A nanobody that sits on this site must cover exposed leucine, methionine and phenylalanine side chains while also satisfying the histidine, amides and backbone groups scattered among them. The surface is mostly helical and belongs to a bacterial RelE/ParE family toxin from a type II toxin-antitoxin system.

Target sequence: MIISFKHKGLQAFFETGSTAGIQPKHAQKLHLLLTTLNMVSDVAEMDMPGWNLHPLKGDLSGHWSVKVNANWRLTFKFENGDAEIVNYQDYH

Starting nanobody: EVQLVESGGGLVQPGRSLTLSCAASGFTVSENTMGWYRQAPGKQRELVAAIGRRITSYADSVKGRFTISRDNAKNSIYLQMNSLRPEDTALYYCAAYVASERRLYWGQGTQVTVSS

Folding the sequences together gives this model.
């Protein structure tokens, strides 16, 4: 399950459905990604066609990334069936 | 007590339609995120469709063919499955995240088999 967020607008979207803190055009994709992430017990279950699940490097070592769109990513740390530090950001 | 009961699975021919139902008790479906998941033999479980308070989302493999819906009066969700393909063959689960409890609930599943 998701146990913490880095991005507060994303947290509000997940908890209430408010799009005030995210890009509204990403709402359907983020809903799919977050609902899946909250229910998986193994990070490999996030490895779906078009999601581009991969581990991150450097300061985010131990974190994973999935694709929201061409430029935007959902990132998180995954440990013992829980997702932590869930973030939503533009990768330029 | 939270319960999720799926129904409506069966054997159907390719190109046909089927409607799955999930009756919920012990929580309000309109206040919580619910979804349909499927698992084919030897495959990982995948989210097929999800319904939140005001948004729905679909896996790319079913977009345009499947529709999730909610009936608040019956406290139920549905999955309308059109243009069924053999690769849609799976055990289909209803699932709910009950936010007030911070708990995941799963139904027992209903089998869908698409075969010529």
């Amino acid at each position: 399950m998701i146990i913490s967020f880095k991005h507060k607008g994303l947290q509000a979207f997940f908890e209430t459905g408010s799009t005030a803190g995210i890009q509204p055009k990403h709402a359907q994709k983020l809903h799919l990604l977050l609902t899946t992430l909250n229910m998986v017990s193994d990070v490999a279950e996030m490895d779906m066609p078009g999601w581009n699940l991969h581990p991150l490097k450097g300061d985010l070592s131990g974190h994973w990334s999935v694709k929201v769109n061409a430029n935007w990513r959902l990132t998180f740390k995954f440990e013992n069936g829980d997702a932590e530090i869930v973030n939503y950001q533009d990768y330029h | 007590e939270v319960q999720l009961v799926e129904s409506g699975g069966g054997l159907v021919q390719p190109g046909r339609s089927l409607t799955l139902s999930c009756a919920a008790s012990g929580f309000t479906v309109s206040e919580n995120t619910m979804g349909w998941y499927r698992q084919a033999p030897g495959k990982q479980r995948e989210l097929v469709a999800a319904i939140g308070r005001r948004i729905t989302s679909y896996a790319d493999s079913v977009k345009g063919r499947f529709t999730i819906s909610r009936d608040n009066a019956k406290n139920s969700i549905y999955l309308q499955m059109n243009s069924l393909r053999p690769e849609d063959t799976a055990l289909y689960y209803c699932a709910a995240y009950v936010a007030s409890e911070r708990r995941l609930y799963w139904g027992q599943g209903t089998q869908v088999t698409v075969s010529s």

All structures and binding effects here, however plausible, are computed rather than measured. Residues are numbered sequentially along each chain, not by an antibody scheme. Every mutation is made in the binder, and each round is compared with the incumbent, the best design so far.

## Round 1

Problem: What happens with leucine in place of Thr33 in CDR1 and lysine in place of Arg54 in CDR2?

Solution: The pair brings a large predicted loss. Thr33 grazes target His31 and Thr35, while Arg54 hydrogen-bonds to the backbone of target Gly17. The shorter lysine may miss that bond, but the variant cannot be placed reliably, and either mutation could be responsible.

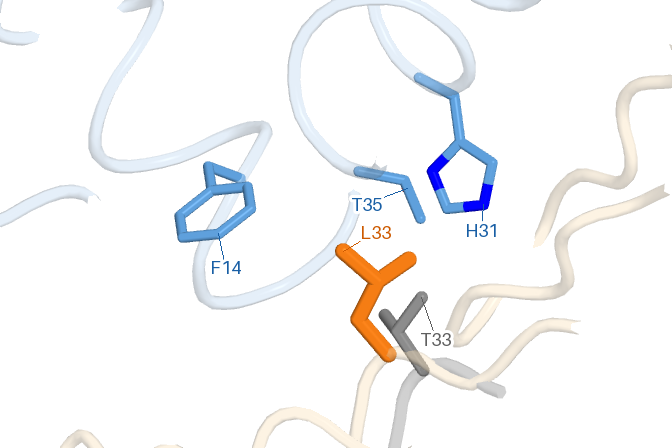
Leucine (orange) in place of Thr33 (gray), with target Phe14, His31 and Thr35 (blue). Here and below, any dashes link polar atoms that lie close in one sampled model; only those that persist from model to model count as bonds in the text.

## Round 2

Problem: How does tyrosine in place of Thr33 fare alone?

Solution: It gives a predicted loss. Threonine's light contact with target His31 and Thr35 gives way to an uncertain binding geometry, perhaps because an aromatic ring is too bulky beside this helix.

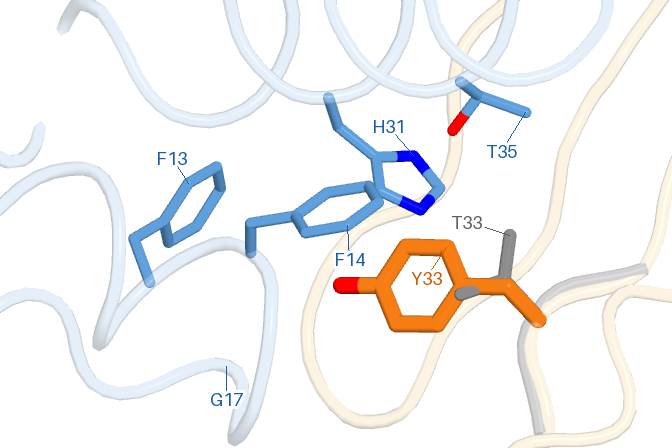
Tyrosine in place of Thr33, laid onto the incumbent's pose near target Phe13, Phe14, His31 and Thr35.

## Round 3

Problem: What does arginine in place of Ala50 in CDR2 do?

Solution: Predicted binding is about the same, so the incumbent stays. Ala50 rests against target Thr35. With arginine, the nanobody adopts a different pose, in which the new side chain meets target Met1 and Met39, hydrogen-bonds to the backbones of Val40 and Gly81, and forms a salt bridge with Asp82. These contacts belong to another arrangement and bring no net advantage.

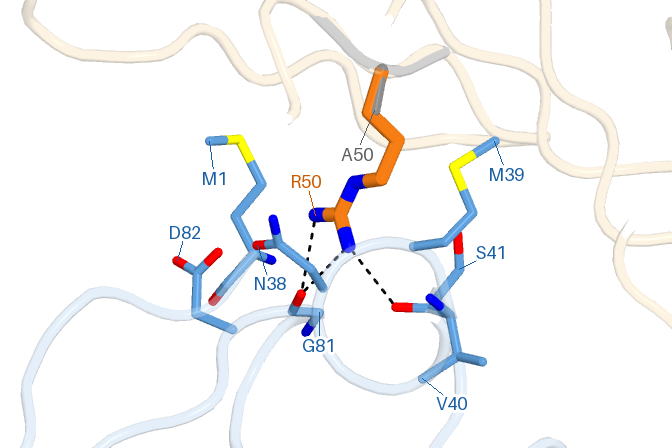
Arginine in place of Ala50, with the old binder laid onto the new pose near target Met1, Met39, Val40, Gly81 and Asp82.

## Round 4

Problem: What follows from leucine in place of both Ala50 and Arg53 in CDR2?

Solution: A large predicted loss follows. Ala50 lies against target Thr35 and Arg53 only brushes target Thr16, whereas the variant has no dependable pose. Leucine may crowd the helix at position 50, though its effect cannot be separated from the removal of the arginine.

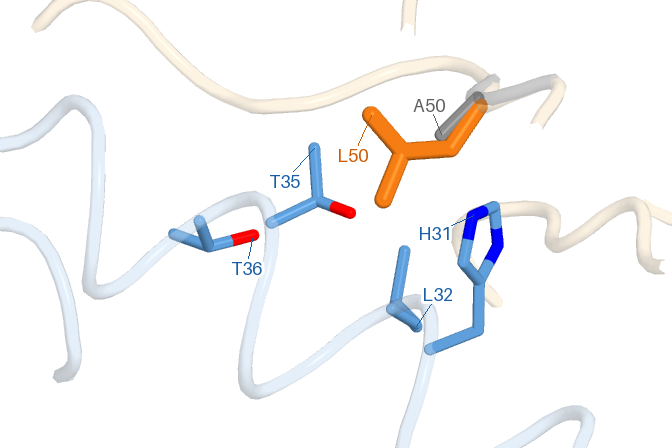
Leucine in place of Ala50, laid onto the incumbent's pose beside target His31, Leu32, Thr35 and Thr36.

## Round 5

Problem: What is the effect of valine in place of Arg102 in CDR3?

Solution: The predicted loss is large. Arg102 only skims target Met1, Ile2 and Ile3, yet with valine the complex is no longer well defined. Such faint contacts do not explain the result.

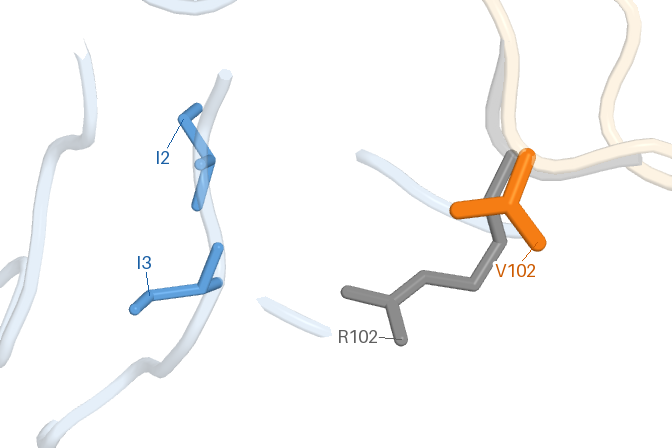
Valine in place of Arg102, laid onto the incumbent's pose near target Ile2 and Ile3.

## Round 6

Problem: How do tyrosine in place of Ile51, lysine in place of Arg54 and asparagine in place of Arg103 perform together?

Solution: They produce a large predicted loss, with no trustworthy pose. Ile51 and Arg103 are marginal neighbours of target His31 and Met1, respectively. Arg54's bond to the target Gly17 backbone is again at stake, but the lysine is not tested alone.

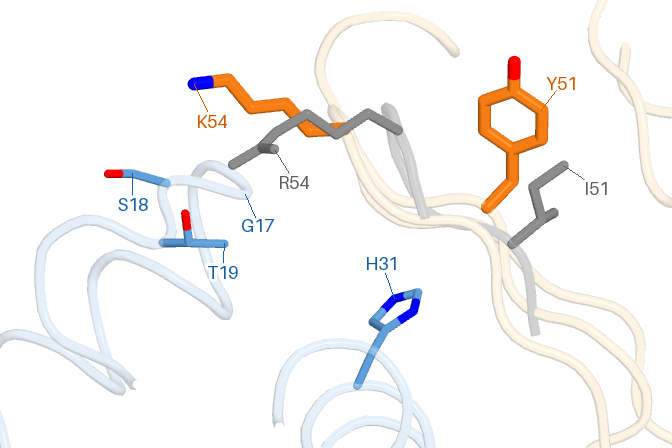
Lysine in place of Arg54 and tyrosine in place of Ile51, with target Gly17, Ser18, Thr19 and His31.

## Round 7

Problem: What comes of serine in place of Arg54, tyrosine in place of Arg102 and phenylalanine in place of Arg103?

Solution: The result is a large predicted loss. The mutations remove three positive charges, including the hydrogen-bond partner of target Gly17 and two side chains lying loosely by the target's N-terminus. The variant's placement is unresolved, and no single cause stands out.

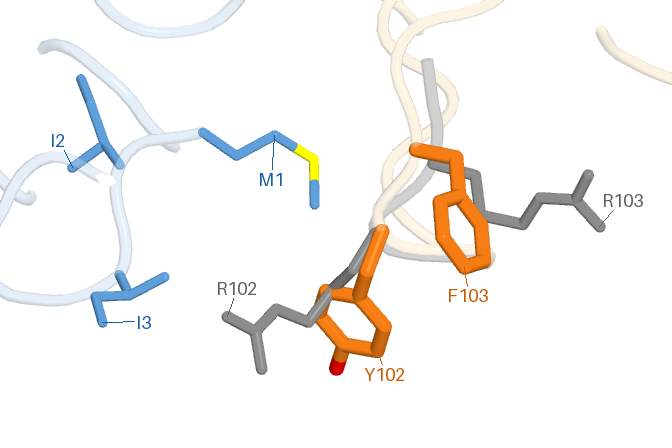
Tyrosine in place of Arg102 and phenylalanine in place of Arg103, laid onto the incumbent's pose near target Met1, Ile2 and Ile3.

## Round 8

Problem: How does glutamate in place of Thr33 fare?

Solution: It brings a large predicted gain, and this variant becomes the incumbent. Where threonine only grazes target His31 and Thr35, Glu33 hydrogen-bonds to His31. The longer side chain probably puts an acceptor within reach of the imidazole ring. Elsewhere, binder Trp106 gains contact with target Met39 as binder Ala95 loses it, and the salt bridge from binder Arg45 to target Glu45 disappears.

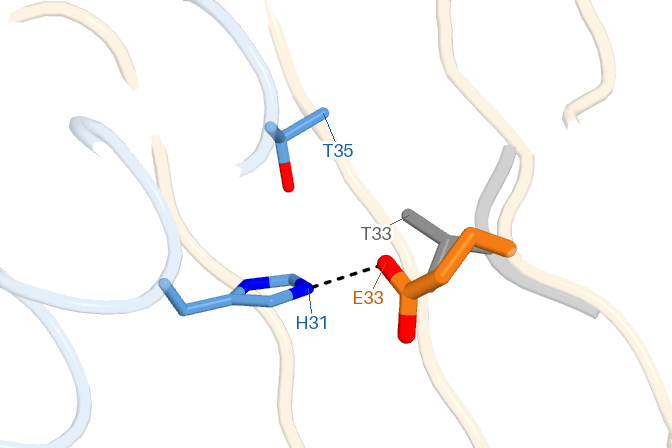
Glutamate in place of Thr33, with target His31 and Thr35.

## Round 9

Problem: With Glu33 carried forward, what do proline in place of Ser57 in CDR2 and methionine in place of Leu104 in CDR3 do?

Solution: They cause a large predicted loss and leave the pose uncertain. Ser57 fits against target Gln28, His31 and Leu32 and hydrogen-bonds to His31, while Leu104 touches target Met1 and Met39. Proline has neither a hydroxyl nor a backbone NH, making it a plausible culprit, although methionine may contribute.

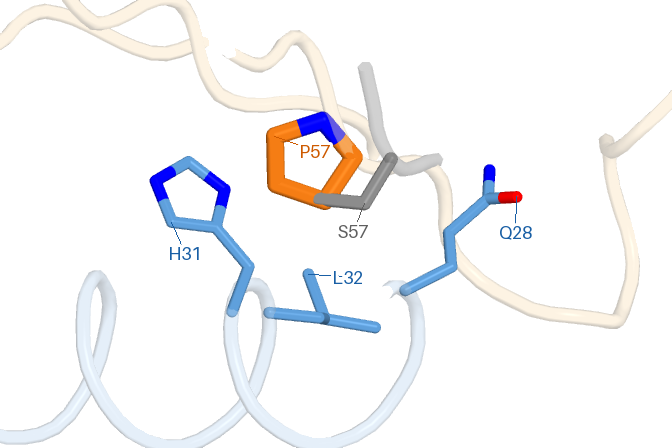
Proline in place of Ser57, with target Gln28, His31 and Leu32.

## Round 10

Problem: What happens with arginine in place of Tyr58 in CDR2?

Solution: The prediction is essentially unchanged, and Tyr58 stays. Either side chain makes only glancing contact with target Leu32, which may explain the tolerance. The salt bridge between binder Arg45 and target Glu45 returns without evident benefit.

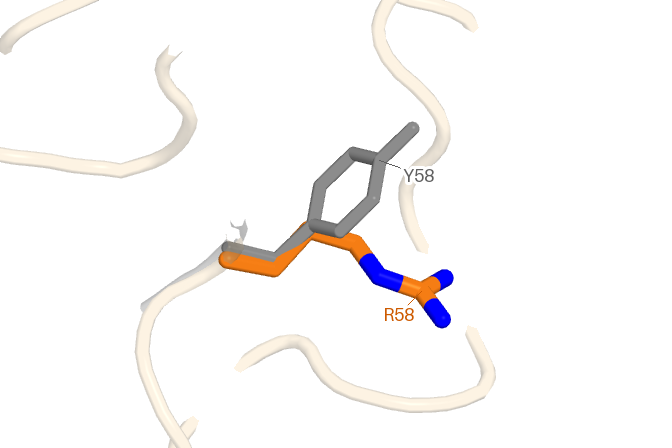
Arginine in place of Tyr58, with no target residue close enough to draw.

## Round 11

Problem: What results from glutamine in place of Glu33, lysine in place of Arg103 and alanine in place of Leu104?

Solution: The trio yields a predicted gain and is carried forward. Gln33 keeps the hydrogen bond to target His31, suggesting that the bond needs no negative charge. Ala104 retains leucine's contact with target Met39 but gives up Met1, and neither residue at 103 engages the target steadily. These contacts do not reveal the source of the gain.

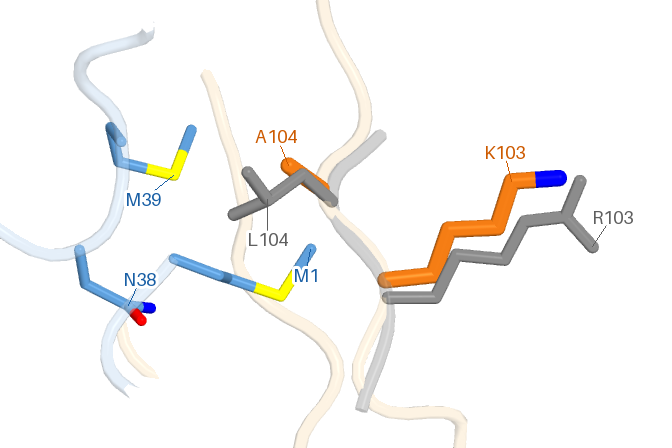
Alanine in place of Leu104 and lysine in place of Arg103, with target Met1, Asn38 and Met39.

## Round 12

Problem: How does the incumbent respond to glutamine in place of Ile55, threonine in place of Ser57 and glutamine in place of Tyr97?

Solution: It suffers a large predicted loss, and no clear pose emerges. Ile55 covers target Phe13, Ala27, Gln28 and His31; Ser57 hydrogen-bonds to target His31 and the Leu32 backbone; Tyr97 leans on target Met1 and Asn38. The glutamines may supply too little nonpolar surface, or threonine's extra methyl may crowd the helix.

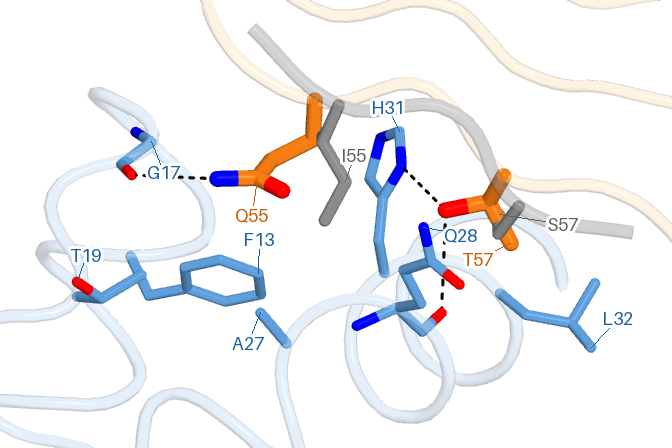
Glutamine in place of Ile55 and threonine in place of Ser57, with target Phe13, Ala27, Gln28, His31 and Leu32.

## Round 13

Problem: What about tyrosine in place of Gln33 with phenylalanine in place of Tyr97?

Solution: This is a large predicted loss, without a reliable model of the complex. The amide that bonds to target His31 is gone, as is the hydroxyl of the ring beside target Met1 and Asn38. Round 2 casts suspicion on Tyr33 but does not clear Phe97.

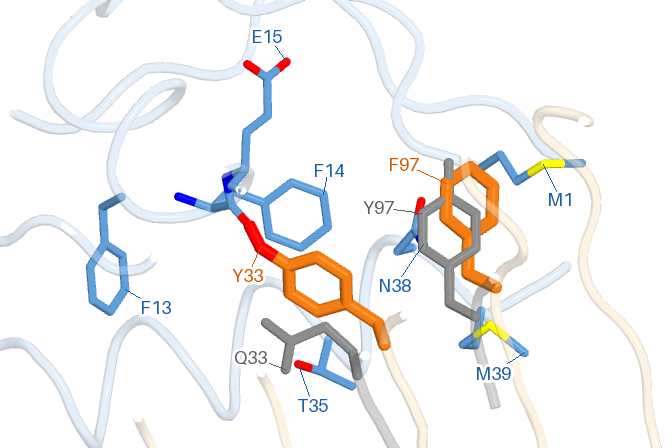
Tyrosine in place of Gln33 and phenylalanine in place of Tyr97, with target Met1, Phe14, Thr35 and Asn38.

## Round 14

Problem: What does lysine in place of Gly52 in CDR2 do?

Solution: A large predicted loss results. Gly52 sits just within reach of target His31, and the lysine variant finds no settled pose. There may be little room for a long side chain, or the loop may need glycine's backbone freedom.

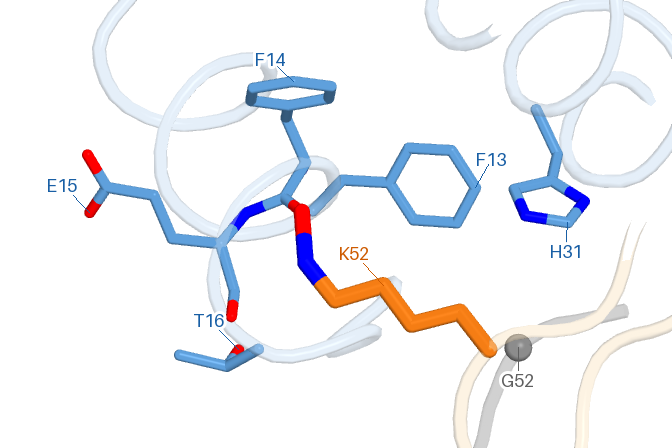
Lysine in place of Gly52, with target Phe13, Phe14, Glu15, Thr16 and His31.

## Round 15

Problem: What follows from phenylalanine in place of Ala99 and asparagine in place of Ala104, both in CDR3?

Solution: A predicted gain follows, and both join the incumbent. Ala99 has no lasting target contact, whereas Phe99 reaches target Phe14 and Glu15. Asn104 stays against target Met39 and adds a hydrogen bond to the Asn38 backbone. Binder Gln33 also settles against target His31 and Thr35. The added aromatic surface and the amide bond could each help, so neither earns sole credit.

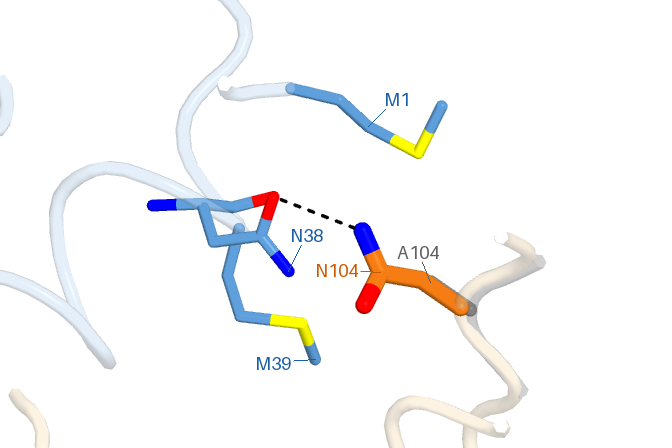
Asparagine in place of Ala104, with target Met1, Asn38 and Met39.

## Round 16

Problem: How do arginine in place of Gln33, isoleucine in place of Arg53 and tyrosine in place of Asn104 fare?

Solution: Together they give a large predicted loss and an ill-defined complex. Arg53 only brushes target Glu15 and Thr16, but Gln33 and Asn104 hydrogen-bond to target His31 and the Asn38 backbone, respectively. Exchanging both amides for bulkier groups may disrupt those bonds.

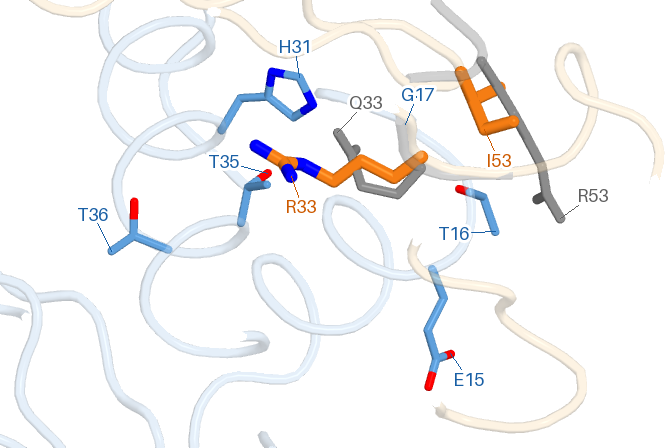
Arginine in place of Gln33 and isoleucine in place of Arg53, laid onto the incumbent's pose near target Glu15, Thr16, His31 and Thr35.

## Round 17

Problem: What is the effect of aspartate in place of Asn104?

Solution: Despite the similar shape, the predicted loss is large. Asn104 touches target Met39 and bonds to the Asn38 backbone, probably by donating a hydrogen to its carbonyl. Aspartate cannot donate that hydrogen and would bring a negative charge near the oxygen. This remains an inference, since the variant's pose is unreliable.

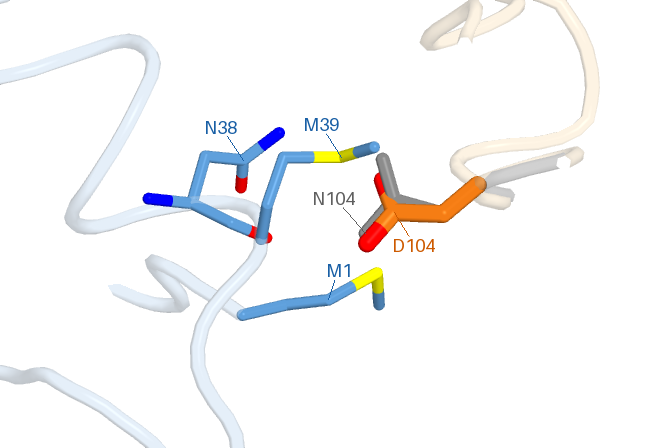
Aspartate in place of Asn104, laid onto the incumbent's pose near target Met1, Asn38 and Met39.

## Round 18

Problem: What happens with threonine in place of Ile55 and valine in place of Phe99?

Solution: There is a predicted loss, so the incumbent stands. Thr55 keeps isoleucine's target partners, Phe13, Ala27, Gln28 and His31, but Val99 loses target Phe14 and scarcely reaches Glu15. Binder Arg53 gains contact with target Thr16, while binder Gln44 loses its bond to the target Ala44 backbone. Reduced nonpolar surface at either mutated position could account for the loss.

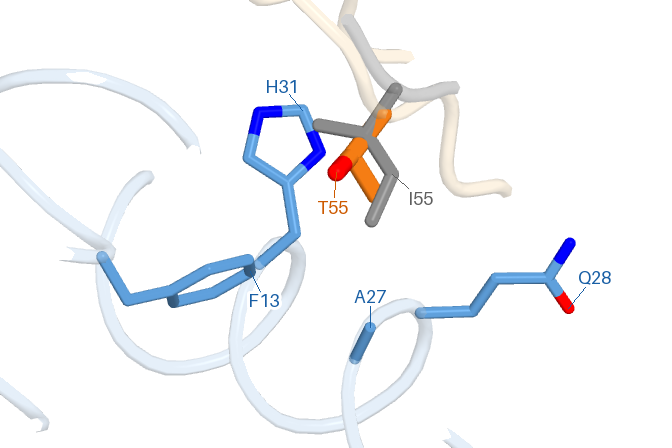
Threonine in place of Ile55, with target Phe13, Ala27, Gln28 and His31.

## What this target wants

The best design is that of round 15, a large predicted gain over the start. It carries Gln33, Phe99, Lys103 and Asn104.

Final sequence: EVQLVESGGGLVQPGRSLTLSCAASGFTVSENQMGWYRQAPGKQRELVAAIGRRITSYADSVKGRFTISRDNAKNSIYLQMNSLRPEDTALYYCAAYVFSERKNYWGQGTQVTVSS

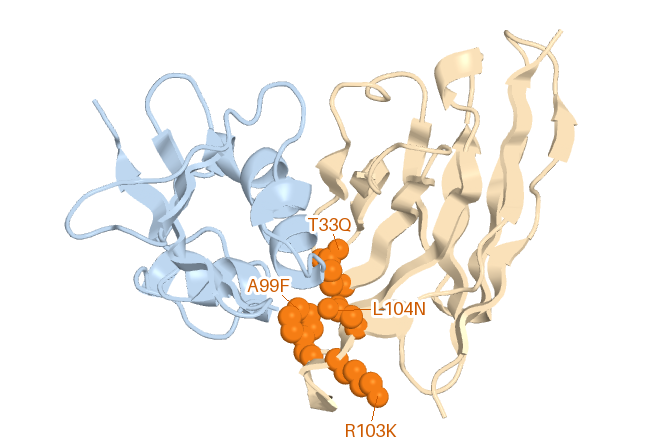
The whole final complex, with the target pale blue, the binder pale orange and side chains that differ from the start as orange spheres.

The predictions favor a binder that surrounds target His31. The clearest evidence is for a medium-length hydrogen-bonding side chain at binder position 33, either glutamate or, as tested alongside other mutations, glutamine. Nonpolar Ile55 and small, polar Ser57 meet the same histidine, while Arg54 bonds to the nearby target backbone.

In CDR3, the predictions favor aromatic rings at 97 and 99 beside target Phe14, together with a neutral amide at 104 for the target Asn38 backbone. The framework completes the modelled interface, with Tyr37 and Trp106 on target Met39, Leu47 on target Leu32 and Thr35, and Gln44 and Glu46 at target Ala44 and Met48.

Single mutations argue against tyrosine at 33, lysine at 52, valine at 102 and aspartate at 104. Proline at 57, polar residues at 55 and replacements for Arg54 are disfavored only in combinations, so those cautions are less certain. Light contact is no guarantee that a position is free to change, and the predictions favor keeping both Gly52 and Arg102.